# Reading a nanobody interface on a YwqK family antitoxin

The target is a YwqK family antitoxin from a *Nocardia* toxin-antitoxin system, possibly one domain of a longer protein. The binder is a nanobody, a single antibody domain that reaches its target mainly through three loops, CDR1, CDR2 and CDR3. Both chains are numbered sequentially from their first residue, so these are not standard antibody numbers.

Target sequence: MTETARIFSLNGDEMLRVNAEELVEADYDDKYDFYYQGQPFTGEMIETTSDGEMIGVTTYRDGVPDGPEREWYPDGSLRLEGQSKNGDPVGEWREWHPNGQISRQQRFGTGGVSLWQKHWDENGQLIWDTED

Starting nanobody sequence: QVQLQESGGGLVQAGGSLRLSCAASGQKGRLLFMGWFRQAPGKEREFVALINFNLDGTYYADSVQGRFTISRDNAETTVYLQMNSLKPEDTAVYYCAAEVLERGRTPGLEWYWGQGTQVTVSS

Folding the sequences together gives this model.
Amino acid sequence: MTETARIFSLNGDEMLRVNAEELVEADYDDKYDFYYQGQPFTGEMIETTSDGEMIGVTTYRDGVPDGPEREWYPDGSLRLEGQSKNGDPVGEWREWHPNGQISRQQRFGTGGVSLWQKHWDENGQLIWDTED
Amino acid sequence: QVQLQESGGGLVQAGGSLRLSCAASGQKGRLLFMGWFRQAPGKEREFVALINFNLDGTYYADSVQGRFTISRDNAETTVYLQMNSLKPEDTAVYYCAAEVLERGRTPGLEWYWGQGTQVTVSS
């Protein structure tokens, strides 16, 4: 039996936090990504290593990503941060190298259209981008 | 899950031309960018060219600007790299790359890579 924690979002709504192992992944051609207890999942999906370290949190509404997403390296430093709306990425998505230097940045417009992205090495030097 | 199949590499004399192609299959989401990177022996993999599938924008490394042209087949998820005025410095393994917006357990952005095709430019 899996225990589910309830937490409140920034606007006060109750939100489930469920380990990914307890979610049912939908069939490939389904319109939803995950089900929980027979319903499209709403809440935060938690991913952990085999040692129990949290490495990801993804916010879902009605079975698709909606809200913030974060991933971490095992030492707790941030690896990835972004947000989605109705299953589409929106705004800026950022990734970092283990040393804390930004490694990637991508911006999305309406409908999840990628507008541009930039990539840096571990020394902070721009390797390439699509804004030139 | 996404598979990238490259072709078109080979041996060519300096000043010559080659055309690489890469077909993508098996994607379970929306293809955002597709293009080419290369790696010469003892060097880091470097950007060559990319195409944005949503906006049709093309982007090139300075070292290939004006000599290489990336294009795509609208009917299939295939990209081409036309390489003209080849130099010995273009000798490398050329890797097809694609960025896909995925659904399911790993939602979001994933880059996929081909196995590479050798391009050798003799002087």

All structures and binding outcomes here were computed from a model's view of the interface; none were measured in a laboratory.

## The site

The target offered two kinds of surface. One was a sheet of strands with exposed hydrophobic and aromatic residues, including Trp93, Phe108, Val113, Leu115 and Trp128. The other was a loop rich in acidic residues, running from Glu25 to Asp33, with Tyr28 in its middle.

In the starting model, CDR1 and CDR2 of the nanobody covered much of the sheet, while CDR3 stretched from the sheet to the acidic loop. Each design below changed one binder residue in the best design so far, the baseline. A mutation was carried forward only if it was predicted to beat that baseline.

## The edge of CDR2 and the end of CDR3

Benchmarked against the baseline, the Tyr59→Gln variant was predicted to rank lower for binding. Tyr59 sat in CDR2, resting against target Thr130. The glutamine instead touched Trp128 and hydrogen-bonded to the backbone of Asp129, while the binder's Phe37 lost its own contact with Trp128. The new hydrogen bond may not have repaid the lost aromatic surface. The baseline stayed as it was.

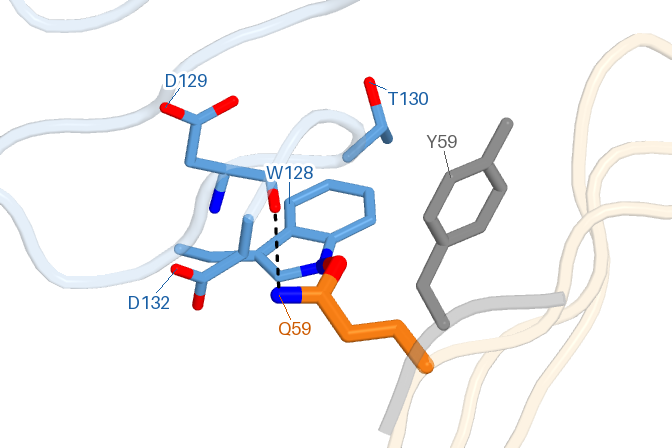
Close-up of Tyr59→Gln with target residues Trp128, Asp129, Thr130 and Asp132; the old side chain is gray, the new one orange and the target blue. Dashes in these pictures mark polar contacts in a single prediction; the text counts only contacts that most of the models share.

Relative to the baseline, Leu109→Val was predicted to bind about the same. Leu109, in CDR3, lay against target Phe108. Valine kept only light contact with Arg104, Gln106 and Phe108, and a hydrogen bond from the backbone of binder Arg105 to target Glu25 disappeared. The two side chains are both hydrophobic and differ little in size, which may be why the prediction hardly moved. The mutation was not carried forward.

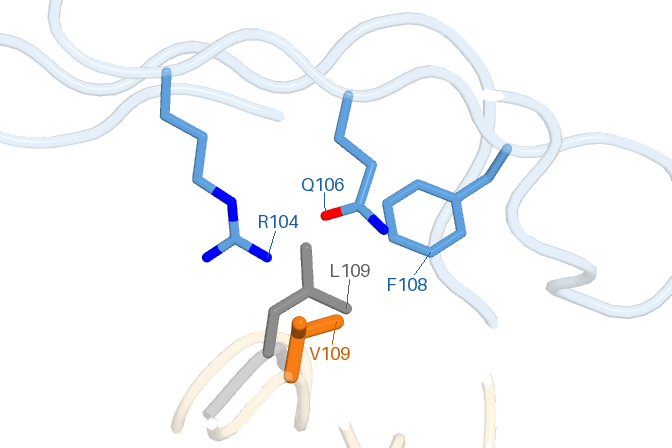
Close-up of Leu109→Val with target residues Arg104, Gln106 and Phe108.

## The center of CDR1 and CDR2

The predicted affinity conferred by Asn52→Gln trailed that of the baseline by a wide margin. Asn52 was a CDR2 residue whose side chain hydrogen-bonded to the backbone of target Ser114. The model could not place the glutamine variant reliably, so its new contacts can't be read. Glutamine carries the same amide group on a longer chain, so the extra length was probably hard to fit here. The baseline was unchanged.

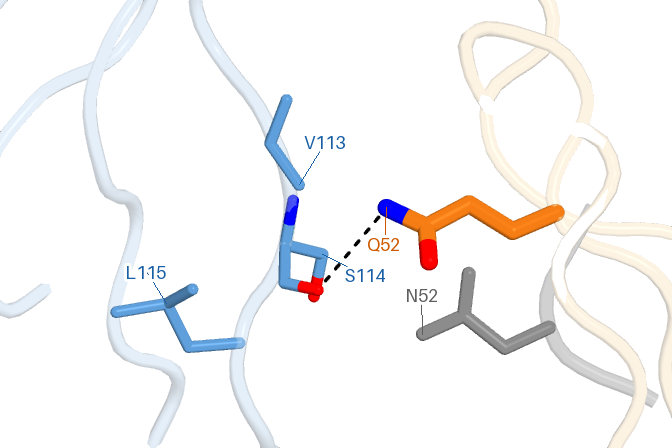
Close-up of Asn52→Gln with target residues Val113, Ser114 and Leu115.

Basically, Phe33→Asn pushed predicted binding sharply downward. In CDR1, Phe33 had spread its ring over target Ser114, Gln117 and Thr130. With asparagine, the model again gave no trustworthy arrangement. A likely reason is that a small polar side chain could not replace the broad surface of the ring. Phe33 stayed in the baseline.

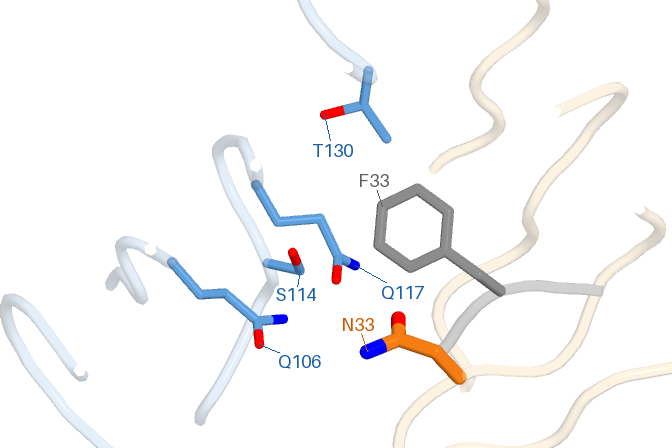
Close-up of Phe33→Asn with target residues Gln106, Ser114, Gln117 and Thr130.

Tyr59→Asp, compared with the baseline, was predicted to reduce affinity for the target, and by a large amount. This was the CDR2 position beside target Thr130 again, now with a negatively charged side chain. The modelled complex was too uncertain to yield contacts. Target Asp129 and Asp132 are close by, so repulsion between like charges is a plausible cause. Tyr59 remained.

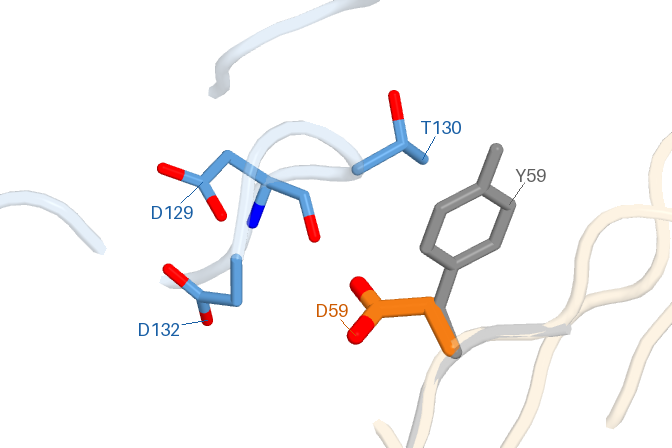
Close-up of Tyr59→Asp, laid onto the earlier design's pose, with target residues Asp129, Thr130 and Asp132.

## The CDR3 tip

The Gly104→Phe variant was predicted to bind the target more tightly than the baseline. Gly104, in CDR3, had only grazed target Glu25, Asp33, Phe34 and Tyr60. Phenylalanine settled against Glu25, Tyr28 and Asp33, and the side chain of neighboring Arg103 gained a hydrogen bond to the backbone of Tyr28. The Arg105 backbone hydrogen bond to Glu25 was lost. Glycine has no side chain, so the gain probably came from filling space with an aromatic ring. Phe104 became part of the baseline.

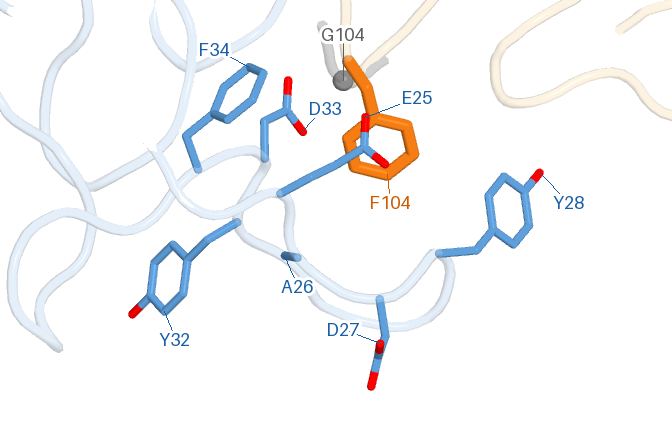
Close-up of Gly104→Phe with target residues Glu25, Ala26, Asp27, Tyr28, Tyr32, Asp33 and Phe34.

Benchmarked against this new baseline, the Gly108→Pro variant was predicted to rank higher for binding. Gly108, farther along CDR3, had made only faint contact with target Glu69. Proline rested against Trp93 instead. Its ring probably gave that tryptophan a nonpolar surface that glycine could not offer. Pro108 joined Phe104 in the baseline.

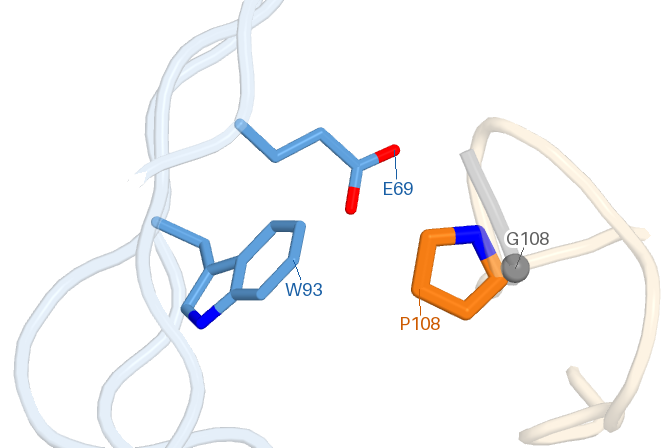
Close-up of Gly108→Pro with target residues Glu69 and Trp93.

## Over Trp128 and Trp93

Relative to the baseline, Leu50→Lys was predicted to bind much worse. Leu50, in CDR2, had pressed against target Trp128, alongside binder residues Phe37 and Phe47. The lysine variant had no dependable modelled position. Putting a positive charge into this greasy cluster was probably costly. Leu50 was kept.

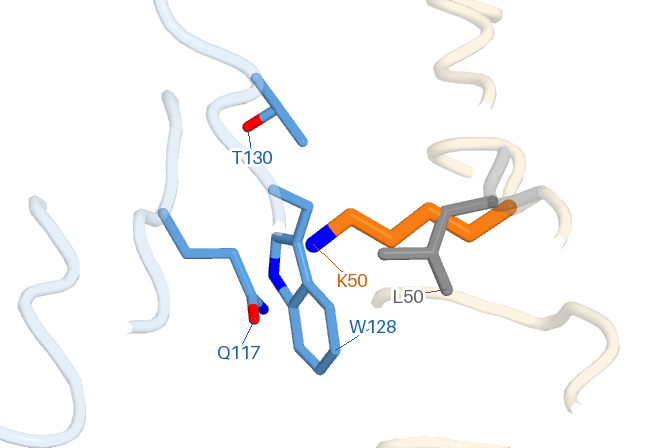
Close-up of Leu50→Lys, laid onto the earlier design's pose, with target residues Gln117, Trp128 and Thr130.

The predicted affinity conferred by Leu109→Phe exceeded that of the baseline. At this CDR3 position, leucine had touched only target Phe108, whereas phenylalanine reached Trp93, Arg104 and Phe108. Nearby, Leu101 gained contact with Gly112, Pro107 with Trp93, and Pro108 with Pro89, though binder Trp111 let go of Trp128. The larger aromatic side chain likely covered more of the sheet. Phe109 entered the baseline with Phe104 and Pro108.

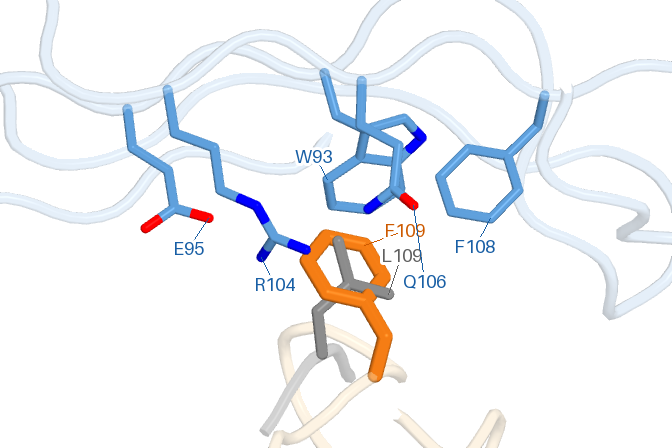
Close-up of Leu109→Phe with target residues Trp93, Glu95, Arg104, Gln106 and Phe108.

## CDR1 and the CDR2 edge again

Basically, Phe33→Asp pushed predicted binding downward. The CDR1 phenylalanine still covered target Ser114, Gln117 and Thr130. Aspartate hydrogen-bonded to Ser114 and Gln117, and binder Trp111 regained Trp128, but binder Leu32 lost Phe108. As with asparagine here, the polar replacement probably could not make up for the missing ring. The baseline kept Phe33.

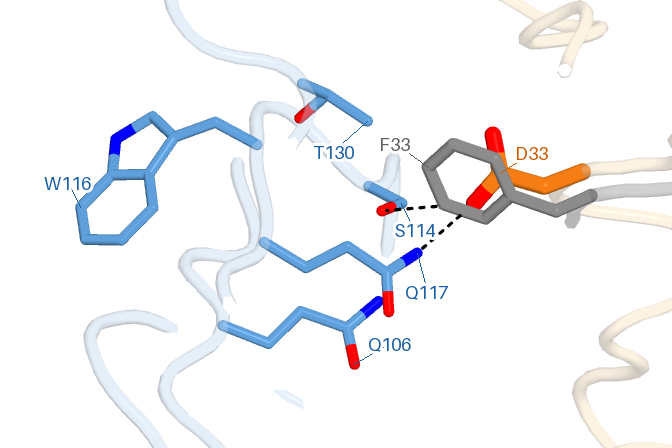
Close-up of Phe33→Asp with target residues Gln106, Ser114, Trp116, Gln117 and Thr130.

Tyr59→Lys, compared with the baseline, was predicted to roughly preserve affinity for the target. Lysine kept the contact with target Thr130 and added one with Asp132, a salt bridge with Asp129, and hydrogen bonds to the backbones of Asp129 and Glu131. Binder Trp111 also touched Trp128 again. A positive charge suits this acidic edge, but the contacts don't explain why so many additions brought no predicted gain. Tyr59 stayed.

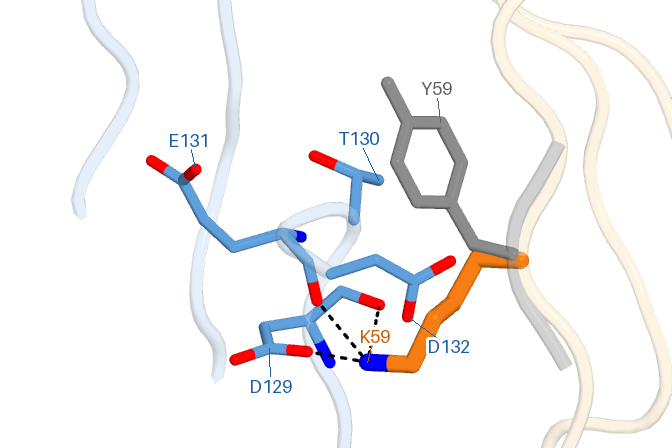
Close-up of Tyr59→Lys with target residues Asp129, Thr130, Glu131 and Asp132.

## Between the strands and the acidic loop

The Pro107→Ile variant was predicted to bind the target less tightly than the baseline. Pro107, in CDR3, had nestled against target Leu80 and Trp93. Isoleucine made only slight contact with Glu71 and Arg79. Elsewhere, the Lys28 backbone hydrogen bond to Tyr28, the Leu32 contact with Ser114 and the Leu101 contact with Gly112 all went, while Trp111 regained Trp128. Isoleucine is also hydrophobic, so shape probably mattered more than greasiness. Pro107 was retained.

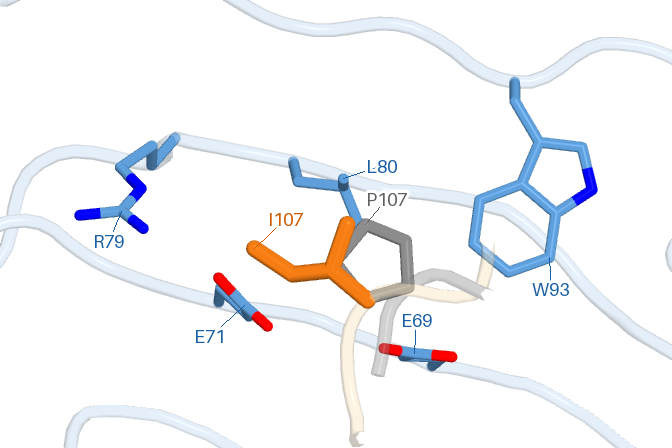
Close-up of Pro107→Ile with target residues Glu69, Glu71, Arg79, Leu80 and Trp93.

Benchmarked against the baseline, the Glu99→Leu variant was predicted to rank far lower for binding. Glu99, in CDR3, had formed a salt bridge with target Arg104 and hydrogen bonds to Gln106 and Gln117. The model gave no clear placement for the leucine variant. Leucine has neither the charge nor the polarity for those interactions, which likely left polar target groups unsatisfied. Glu99 stayed.

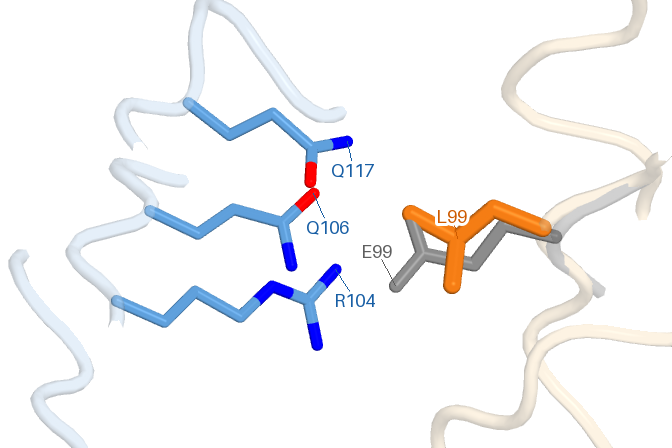
Close-up of Glu99→Leu, laid onto the earlier design's pose, with target residues Arg104, Gln106 and Gln117.

Relative to the baseline, Phe109→Val was predicted to bind worse. Phe109 had covered target Trp93, Arg104 and Phe108, and valine held on to Phe108 alone. Binder Leu32 lost Phe108 and Pro107 lost Trp93, although Trp111 regained Trp128. The smaller side chain probably could not span the same surface. Phe109 remained in the baseline.

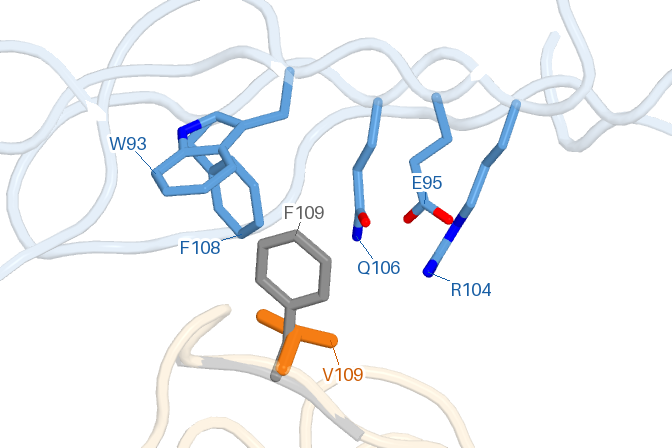
Close-up of Phe109→Val with target residues Trp93, Glu95, Arg104, Gln106 and Phe108.

The predicted affinity conferred by Pro107→Asn trailed that of the baseline. In place of proline's contacts with target Leu80 and Trp93, asparagine only skimmed Glu71, Arg79 and Glu95. Phe104 gained Phe34 and Trp111 regained Trp128, but Leu101 lost Gly112 and Pro108 lost Pro89. Like isoleucine, asparagine seems not to have reproduced proline's compact fit. The baseline did not change.

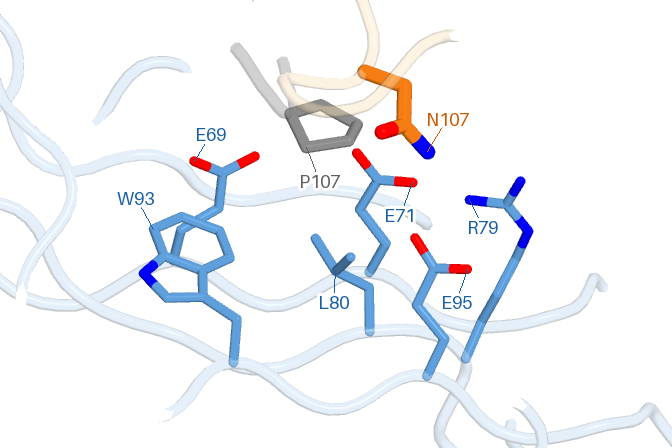
Close-up of Pro107→Asn with target residues Glu69, Glu71, Arg79, Leu80, Trp93 and Glu95.

Basically, Trp111→Ser pushed predicted binding sharply downward. This CDR3 tryptophan had only light contact with target Arg104, Gln117 and Trp128, and serine made no lasting contact at all. Leu32 also lost Phe108, Phe33 lost Thr130, and Glu99 lost its hydrogen bond to Gln106. The bulky ring may have helped hold its neighbors in place, since its own contacts were too slight to explain so large a drop. Trp111 was kept.

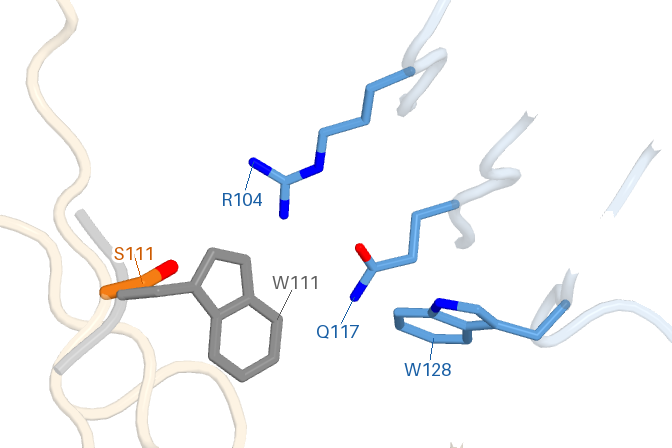
Close-up of Trp111→Ser with target residues Arg104, Gln117 and Trp128.

Arg103→Leu, compared with the baseline, was predicted to reduce affinity for the target. In CDR3, Arg103 had formed a salt bridge with target Asp33, lain against Tyr28, and hydrogen-bonded to the backbones of Tyr28, Asp30 and Tyr32. Leucine kept only a faint touch on Asp33, and the Lys28 backbone hydrogen bond to Tyr28 was lost. An uncharged side chain probably suits this acidic loop poorly. Arg103 stayed.

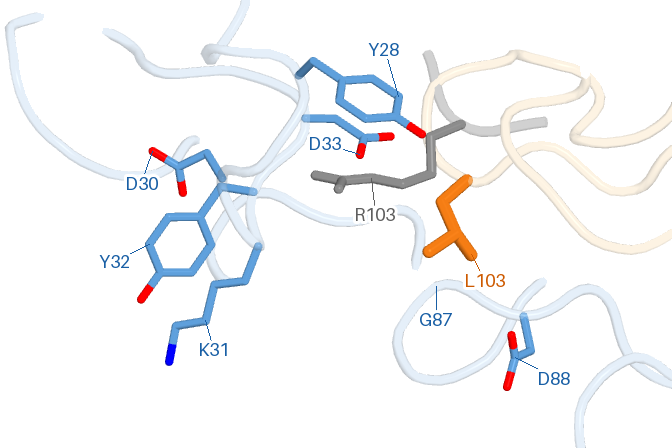
Close-up of Arg103→Leu with target residues Tyr28, Asp30, Lys31, Tyr32, Asp33, Gly87 and Asp88.

## The best design

The best design carried Gly104→Phe, Gly108→Pro and Leu109→Phe, and was predicted to bind far better than the starting nanobody.

Final nanobody sequence: QVQLQESGGGLVQAGGSLRLSCAASGQKGRLLFMGWFRQAPGKEREFVALINFNLDGTYYADSVQGRFTISRDNAETTVYLQMNSLKPEDTAVYYCAAEVLERFRTPPFEWYWGQGTQVTVSS

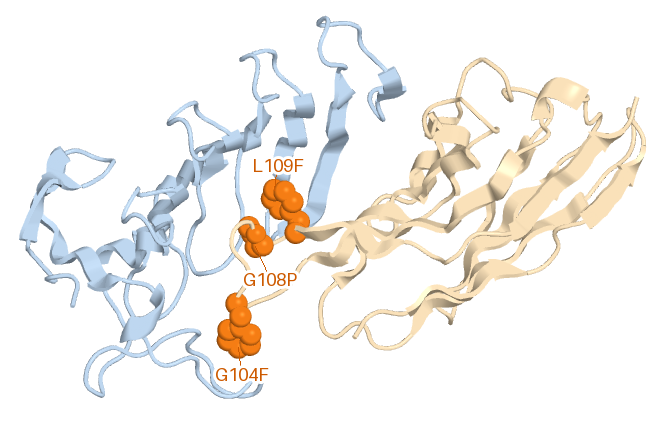
The whole final complex, with the target pale blue, the binder pale orange, and the side chains that differ from the start shown as orange spheres.

## What this target wants from a binder

The predictions favor aromatic or compact nonpolar side chains over the sheet. Phenylalanine at 109 did better than leucine or valine against Trp93 and Phe108. Proline at 108 improved on glycine, and proline at 107 outdid both isoleucine and asparagine. Phe33 should stay aromatic, since neither asparagine nor aspartate replaced it, even when aspartate made hydrogen bonds. Leu50 should stay greasy beside Trp128, although lysine was the only alternative tested.

The acidic loop calls for a positive charge at 103 and, by the predictions, an aromatic ring at 104. At 99, a negative charge meets Arg104 and the nearby glutamines. Asn52 appears to need its short amide. At 59, tyrosine and lysine were predicted to be about equal, glutamine was weaker, and aspartate, next to the target's own acids, was much weaker.

Trp111 carries a caution. Its contact with Trp128 came and went without tracking the predicted outcome, yet replacing it with serine was very costly. A residue with few direct contacts can still matter, and a longer list of contacts does not guarantee a better prediction.